Student: The target is small ribosomal subunit protein bS20 from a Planctomycetota bacterium. Its sequence is: MPHTESAKKRLRQNEKRRLRNKARTTELKSVRKQVQRALHDGQPDQAAESARLLTKKVDQAAAKGTVHKNKAARWKSRIAKAVNKAKATAAAPKA

The starting binder is an antibody Fv: VH: QVQLVQSGAEVKKPGASVKVSCKAFGYTDTRYFMHWVRQAPGQGLEWVGWINMLNGGTNYAQKFQGRVTMTRDTSISTAYMELSRLRSDDTAVYYCARFGHGIPGFAIWGQGTMVTVSS VL: DIQMTQSPSSVSASVGDRVTIACRASESIGNYLNWYQQRPGKAPQLLIYAASTLKSGVPSRFSGSGSGTDFTLTINSLQPEDFATYYCQQYLRSPYTFGGGTKLEIK

This is the structural model for those sequences.
């Protein structure tokens, strides 16, 4: 009965998938920190660029099943709102 | 306390290319943008573009679009700027610079690299 | 592109004088304005960011004011080390343009 070899193959493929998902999650965290740093540092143009990258990475993660698409949509919306708020504050005219 | 150290002066003929390096020392990460700024002799400062050190994404001033290429090697904390089809008005000191932590301005500058383009 | 116009292009002054340098943006940039000092043969140094915030370590004789399109750098009681060229820069959006510079010379 080859079920022991099938079980070993599944275990190897599960570990490989786990490592890829961990790498994707780590990359998402790094890009999010870049967005947060740019917003904290008052850099709206750089924050917008980093947010565009984050949106791309979140969409890729959702397409590969690392992140649910509804969670991806909420994340993108929250990031866009934060960047738009920073840009609006920057463009405010002097009273 | 990050330090930026640039490659040495270059003399080039019109039509050639030049590649300037900028190595970061100290407590560095890749979550920042490296900018390039040039200054022709006796002239003001001119922004060339930036590279996102995290992913290599770039943004160039329109004047340099098509002639400038910015790259980086995160394993050695180094950014590069290459300018092609050089002409005499590209003669300048080329600086790398970045924003400071919590500071929305170029708080950290390289020492500059003189690029001279002469026939 | 946002153009930054700086005036005067040069100024001659004595130690102890008060000097004012103007910078005008071609469109509103809020307070997204930096000031730099550059001594001959050296890289520029950031003095002021967000139009009026002194970078840590910058002497209190430097001050910045303005928002929108009109900005001013003021140096009270000039010191010998203040004779340099000064640049404004907008950082609202790329390209992050600089003013043309103001050379401050000893009279």
């Amino acid at each position: 009965m080859p079920h022991t070899e099938s079980a070993k193959k599944r275990l190897r493929q599960n570990e490989k998938r786990r490592l890829r998902n961990k790498a994707r999650t780590t990359e998402l965290k790094s890009v999010r920190k870049q967005v947060q740093r740019a917003l904290h540092d008052g850099q709206p143009d750089q924050a917008a660029e980093s947010a565009r990258l984050l949106t791309k990475k979140v969409d890729q993660a959702a397409a590969k099943g690392t992140v649910h698409k509804n969670k991806a949509a909420r994340w993108k919306s929250r990031i866009a709102k934060a960047v738009n708020k920073a840009k609006a504050t920057a463009a405010a005219p002097k009273a | 306390q990050v330090q930026l150290v640039q490659s040495g002066a270059e003399v080039k003929k019109p039509g050639a290319s030049v590649k300037v390096s900028c190595k970061a020392f100290g407590y560095t990460d890749t979550r920042y943008f490296m900018h390039w700024v040039r200054q022709a002799p006796g002239q003001g400062l001119e922004w060339v573009g930036w590279i996102n050190m995290l992913n290599g994404g770039t943004n160039y001033a329109q004047k340099f679009q098509g002639r400038v290429t910015m790259t980086r090697d995160t394993s050695i904390s180094t950014a590069y700027m290459e300018l092609s089809r050089l002409r005499s008005d590209d003669t300048a000191v080329y600086y790398c610079a970045r924003f400071g932590h919590g500071i929305p301005g170029f708080a950290i500058w390289g020492q500059g690299t003189m690029v001279t383009v002469s026939s | 592109d946002i153009q930054m116009t700086q005036s005067p292009s040069s100024v001659s002054a004595s130690v102890g004088d008060r000097v004012t340098i103007a910078c005008r943006a071609s469109e509103s940039i809020g307070n997204y304005l930096n000031w730099y000092q550059q001594r001959p043969g050296k890289a520029p140094q950031l003095l002021i960011y967000a139009a009026s915030t002194l970078k840590s370590g910058v002497p209190s004789r430097f001050s910045g004011s303005g928002s929108g399109t009109d900005f001013t750098l003021t140096i009270n009681s000039l010191q010998p080390e203040d004779f340099a060229t000064y640049y404004c820069q907008q950082y609202l959006r790329s390209p992050y343009t600089f003013g043309g510079g103001t050379k401050l010379e000893i009279k």

Which part of the target does it face?

Tutor: A mostly helical surface running from target S30 to L53, including a loop at G42 and Q43, plus the tail from A90 onward. Numbering is sequential along each chain rather than by an antibody scheme. Every structure and effect here comes from a computed model of the interface, and none is measured.

Student: With the starting design as the baseline, what does heavy-chain L54H do?

Tutor: The leucine, in CDR-H2, rests against target S30, V31 and Q34. Histidine is predicted to weaken binding. Its placement is too uncertain to describe contacts, but a polar ring may suit this patch less than a hydrophobic side chain does.

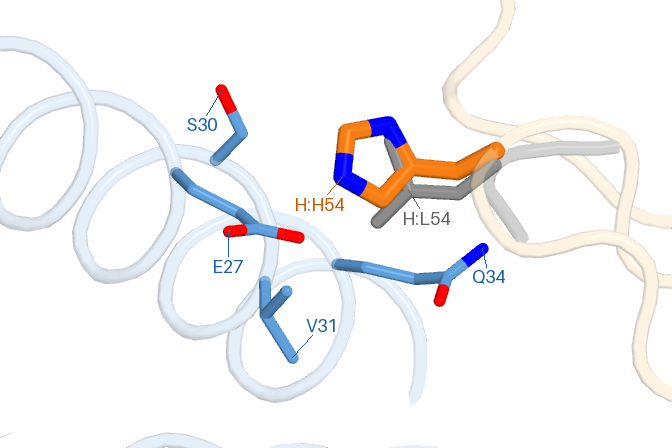
Heavy-chain L54H laid onto the baseline pose, with the old side chain gray, the new one orange, and target E27, S30, V31 and Q34 blue. Each close-up shows one of several predicted models, with close polar atoms joined by dashes; the text counts only contacts that most of the models share.

Student: What about light-chain L92V?

Tutor: This CDR-L3 leucine touches target A90. Predicted affinity is about the same with valine, so the baseline stands. Valine still reaches A90, which suggests the extra length adds little.

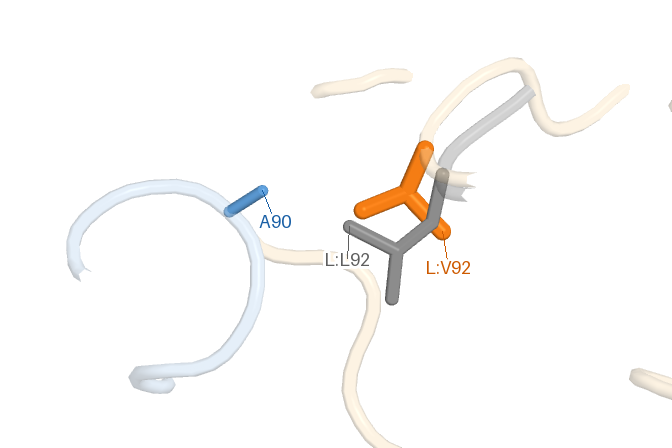
Light-chain L92V beside target A90.

Student: And heavy-chain T30N?

Tutor: The threonine, in CDR-H1, only grazes target Q34. The mutation is expected to help, and this mutant becomes the baseline. Asparagine makes equally faint contact with Q34, so the contacts don't explain the gain.

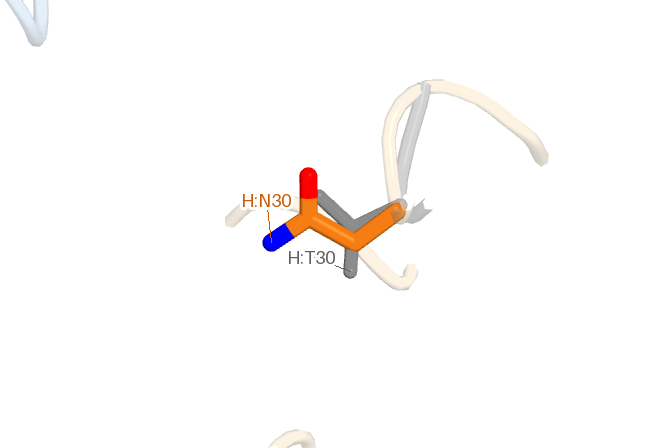
Heavy-chain T30N, with no target residue near enough to be drawn.

Student: How does light-chain Y96R fare?

Tutor: The CDR-L3 tyrosine lies against target D45 and hydrogen-bonds to it. Predicted affinity rises, and the mutation is carried forward. Arginine forms a salt bridge with D45, and heavy-chain H35 gains a hydrogen bond to target Q46. Pairing opposite charges probably outweighs the contacts that light-chain R93 and S94 lose with D45.

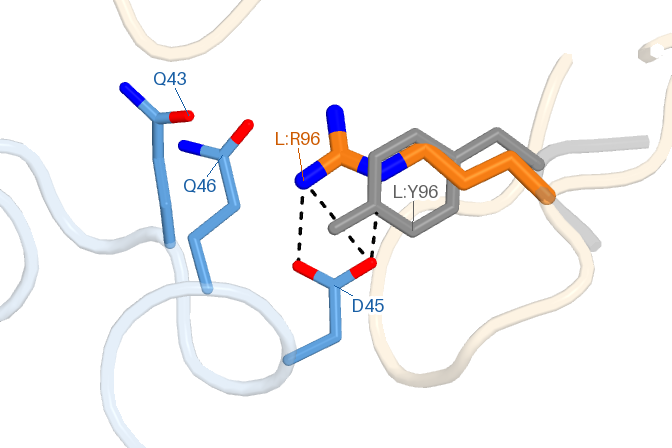
Light-chain Y96R with target Q43, D45 and Q46.

Student: What happens with heavy-chain L54S?

Tutor: The leucine covers target S30, V31 and Q34. Predicted affinity is far lower with serine. It hardly reaches Q34, and the salt bridge from heavy-chain D29 to target R37 disappears. Losing nonpolar bulk is the likely cost, and new light-chain hydrogen bonds apparently don't repay it.

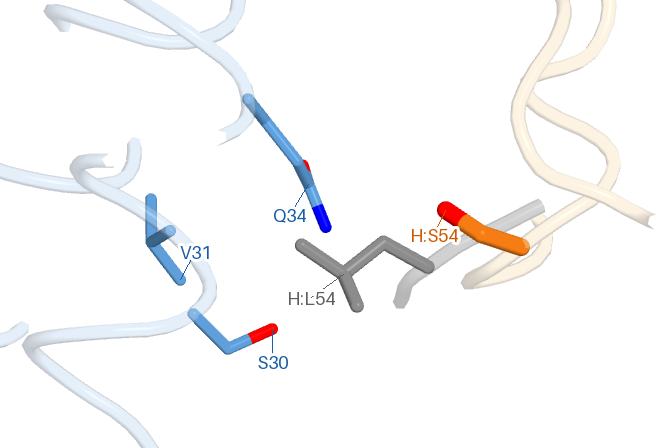
Heavy-chain L54S with target S30, V31 and Q34.

Student: And with heavy-chain W50T?

Tutor: This CDR-H2 tryptophan spans target D45, Q46 and E49. Replacing it is expected to hurt badly. The mutant has no reliable pose, though a small threonine presumably cannot cover the surface that the broad indole ring does.

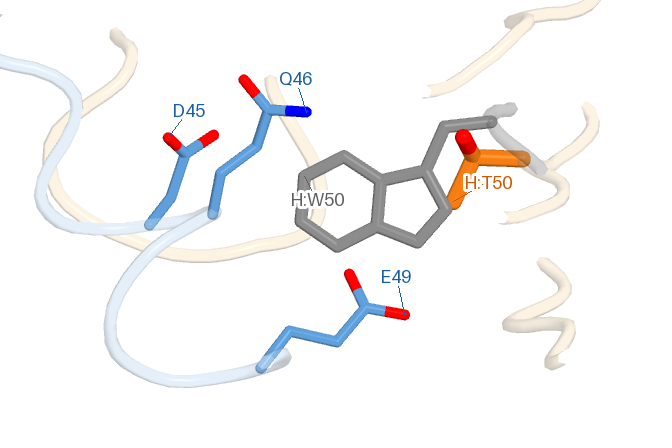
Heavy-chain W50T with target D45, Q46 and E49.

Student: What does heavy-chain G102N change?

Tutor: The glycine, in CDR-H3, just brushes target D41. Predicted affinity holds roughly steady, and glycine stays. The pose shifts, leaving asparagine at the edge of target H40. Hydrogen bonds form elsewhere to target D45 and E49 while the salt bridge to target R37 is lost, so the changes may cancel.

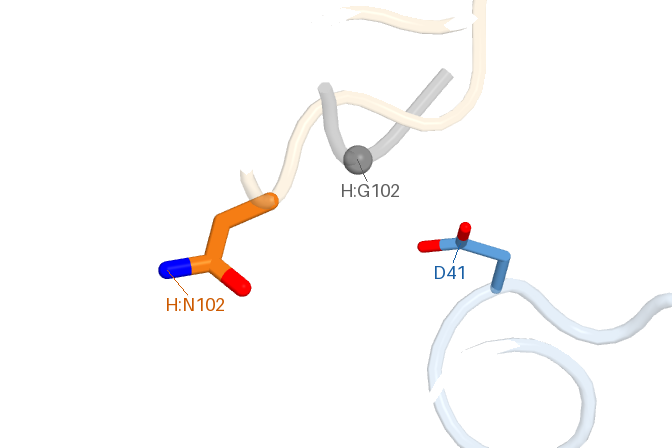
Heavy-chain G102N near target D41.

Student: How about light-chain Y32Q?

Tutor: The CDR-L1 tyrosine lies across target G42, P44 and A90. With glutamine, predicted affinity falls. Of those contacts only A90 remains, suggesting that the ring serves to reach both the loop and the tail.

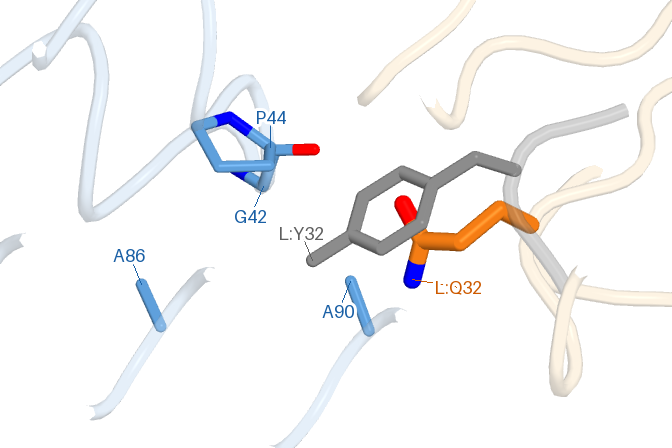
Light-chain Y32Q with target G42, P44, A86 and A90.

Student: And light-chain Y32S, at the same position?

Tutor: It replaces the same ring over target G42, P44 and A90, and it too is predicted to weaken binding. Serine scarcely meets A90. The light chain picks up contacts elsewhere, but neither polar replacement seems to substitute for a flat aromatic surface.

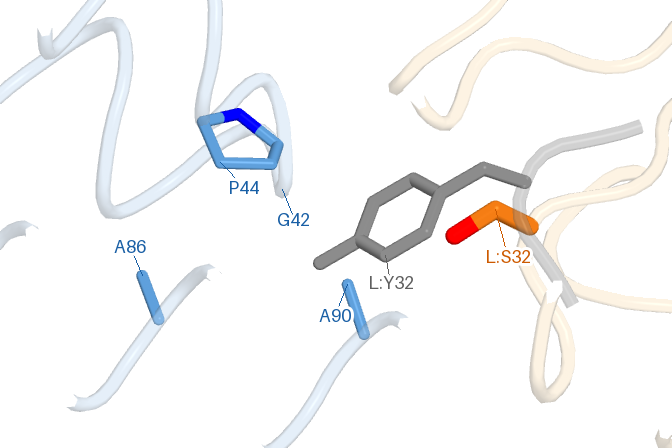
Light-chain Y32S with target G42, P44, A86 and A90.

Student: What is the prediction for heavy-chain F99Q?

Tutor: This CDR-H3 phenylalanine sits against target Q43. Predicted affinity is essentially unchanged, so the mutation isn't kept. Glutamine holds that contact and hydrogen-bonds to target Q43 and Q46, while heavy-chain R31 loses its backbone hydrogen bond to target Q34. Polar groups give up water to pair, which may be why the new bonds bring no net gain.

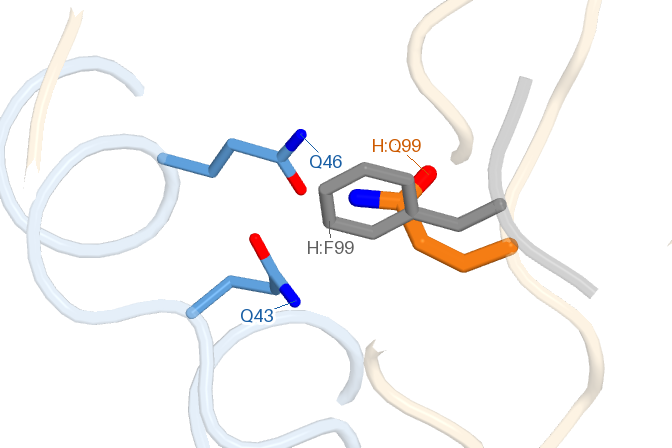
Heavy-chain F99Q with target Q43 and Q46.

Student: And for heavy-chain F99Y?

Tutor: Again the starting point is phenylalanine against target Q43. Tyrosine is expected to hurt. Its ring still meets Q43, but heavy-chain W50 loses its packing with target D45 and Q46, and heavy-chain R31 its backbone bond to target Q34. Fitting in the added hydroxyl may disturb the surrounding interface.

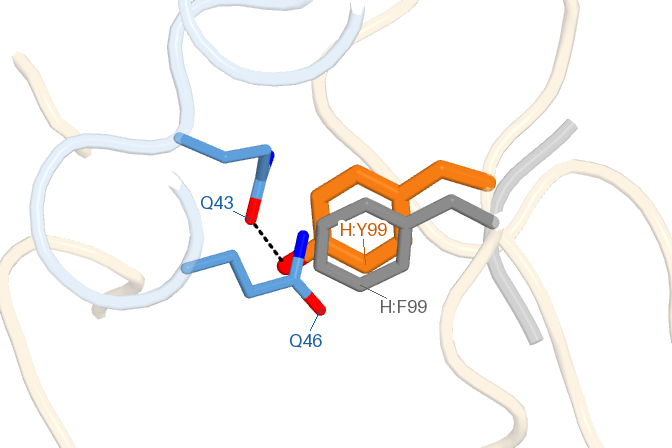
Heavy-chain F99Y with target Q43 and Q46.

Student: What does light-chain Y91F do?

Tutor: The CDR-L3 tyrosine makes only glancing contact with target G42, P44 and D45. Predicted affinity is lower for this mutant. Phenylalanine skims target G42, Q43 and P44 just as lightly. The hydroxyl may matter, but the contacts don't show why.

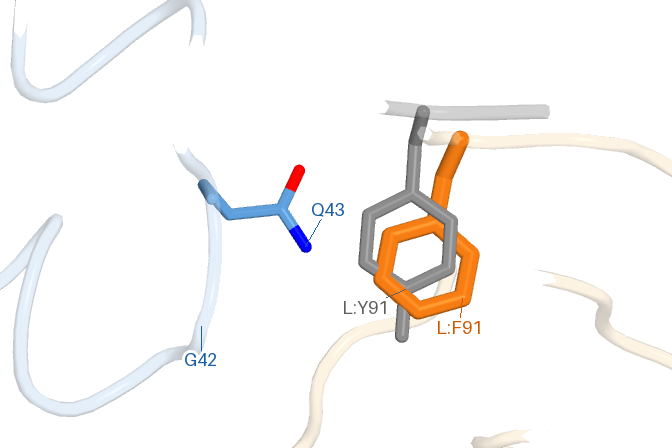
Light-chain Y91F near target G42 and Q43.

Student: How does heavy-chain N55S turn out?

Tutor: The asparagine, in CDR-H2, leans on target L53. Serine is predicted to strengthen binding and joins the baseline. It keeps the L53 contact and adds a hydrogen bond to target E49. The pose shifts, with heavy-chain N52 also bonding to E49 and heavy-chain W50 to target D45. The small hydroxyl side chain may allow a better fit around these acidic residues, enough to offset losses such as the salt bridge from heavy-chain D29 to target R37.

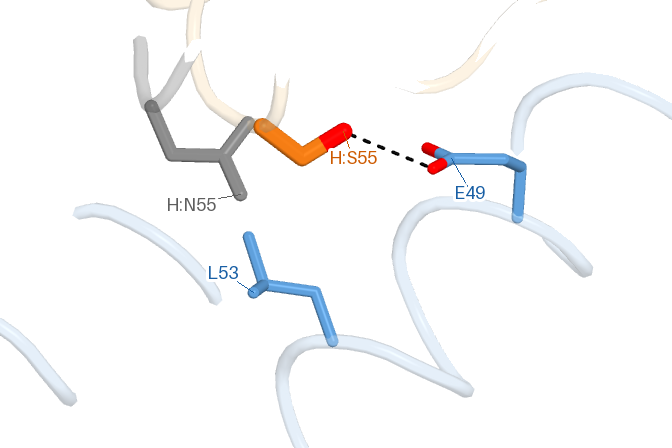
Heavy-chain N55S with target E49 and L53.

Student: What about heavy-chain R31D?

Tutor: This CDR-H1 arginine touches target S30 and K33, placing its positive charge near the lysine's, and its backbone hydrogen-bonds to target Q34. Reversing the charge leaves predicted affinity about level, so arginine stays. Aspartate keeps the backbone bond and forms salt bridges with target K33 and R37, but gives up the packing. Better charge matching may merely balance that loss.

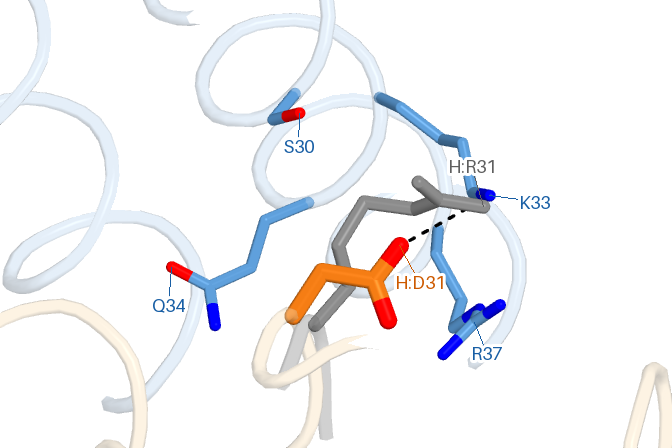
Heavy-chain R31D with target S30, K33, Q34 and R37.

Student: And heavy-chain R31V?

Tutor: It replaces the same arginine beside target S30, K33 and Q34. Predicted affinity falls. Yet valine touches all three plus target R37 and keeps the backbone bond, while heavy-chain D29 gains salt bridges to K33 and R37. These contacts don't account for the drop. Perhaps this polar patch suits a charged side chain better than a branched hydrophobic one.

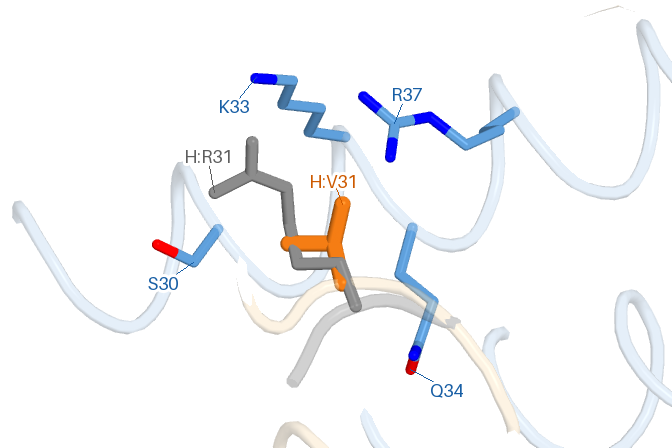
Heavy-chain R31V with target S30, K33, Q34 and R37.

Student: What happens with heavy-chain L54I?

Tutor: In the current baseline, the leucine nestles against target V31, Q34 and L53. The swap is expected to make little difference and isn't carried forward. Isoleucine meets the same residues. Taken with the histidine and serine mutants, this suggests that hydrophobic bulk matters more here than exact branching.

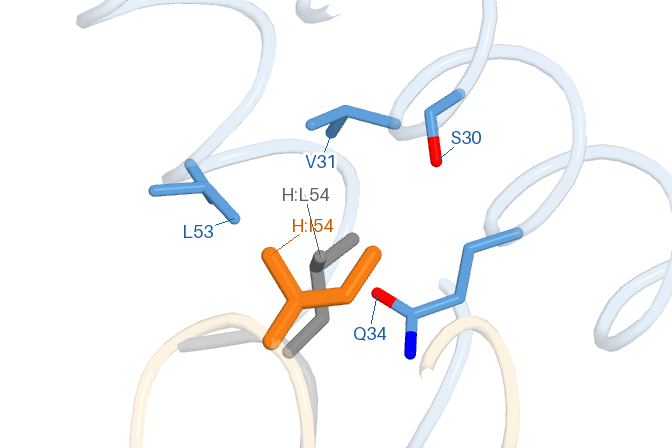
Heavy-chain L54I with target S30, V31, Q34 and L53.

Student: Which design comes out best overall?

Tutor: The one carrying heavy-chain T30N and N55S with light-chain Y96R. Its predicted affinity is far higher than the starting design's, though confidence in the modelled interface is only moderate. Its sequence is: VH: QVQLVQSGAEVKKPGASVKVSCKAFGYTDNRYFMHWVRQAPGQGLEWVGWINMLSGGTNYAQKFQGRVTMTRDTSISTAYMELSRLRSDDTAVYYCARFGHGIPGFAIWGQGTMVTVSS VL: DIQMTQSPSSVSASVGDRVTIACRASESIGNYLNWYQQRPGKAPQLLIYAASTLKSGVPSRFSGSGSGTDFTLTINSLQPEDFATYYCQQYLRSPRTFGGGTKLEIK

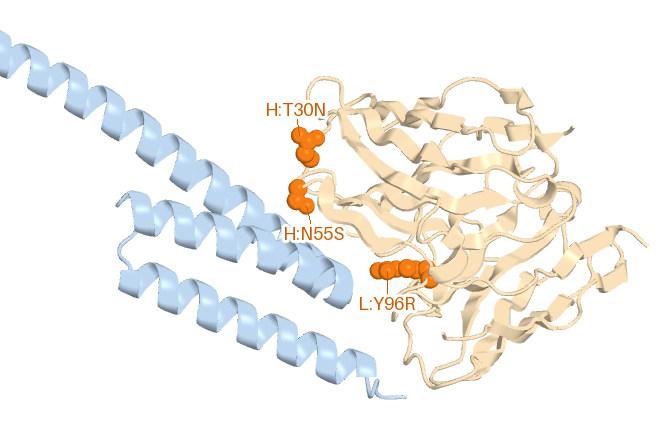
The whole final complex, with the target pale blue, the binder pale orange, and the side chains that differ from the start as orange spheres.

Student: So what does this target want from a binder?

Tutor: Around target D45 and E49, the predictions favor a positive charge and hydrogen-bond donors: arginine at light-chain 96, serine at heavy-chain 55, and the broad tryptophan ring at heavy-chain 50. Over target V31 and Q34, they favor leucine or isoleucine at heavy-chain 54. Near the loop at target G42 and Q43, they prefer tyrosine at light-chain 32 and 91, with phenylalanine or glutamine at heavy-chain 99. Asparagine is favored at heavy-chain 30 for no evident reason, and heavy-chain 31 accepts arginine or aspartate.

Above all, the predictions argue against small polar replacements at heavy-chain 50 and 54. They also disfavor histidine at heavy-chain 54, valine at heavy-chain 31, tyrosine at heavy-chain 99, and removing the ring at light-chain 32 or the hydroxyl at light-chain 91. An added hydrogen bond or salt bridge doesn't reliably raise predicted affinity, so each needs weighing against the contacts it displaces.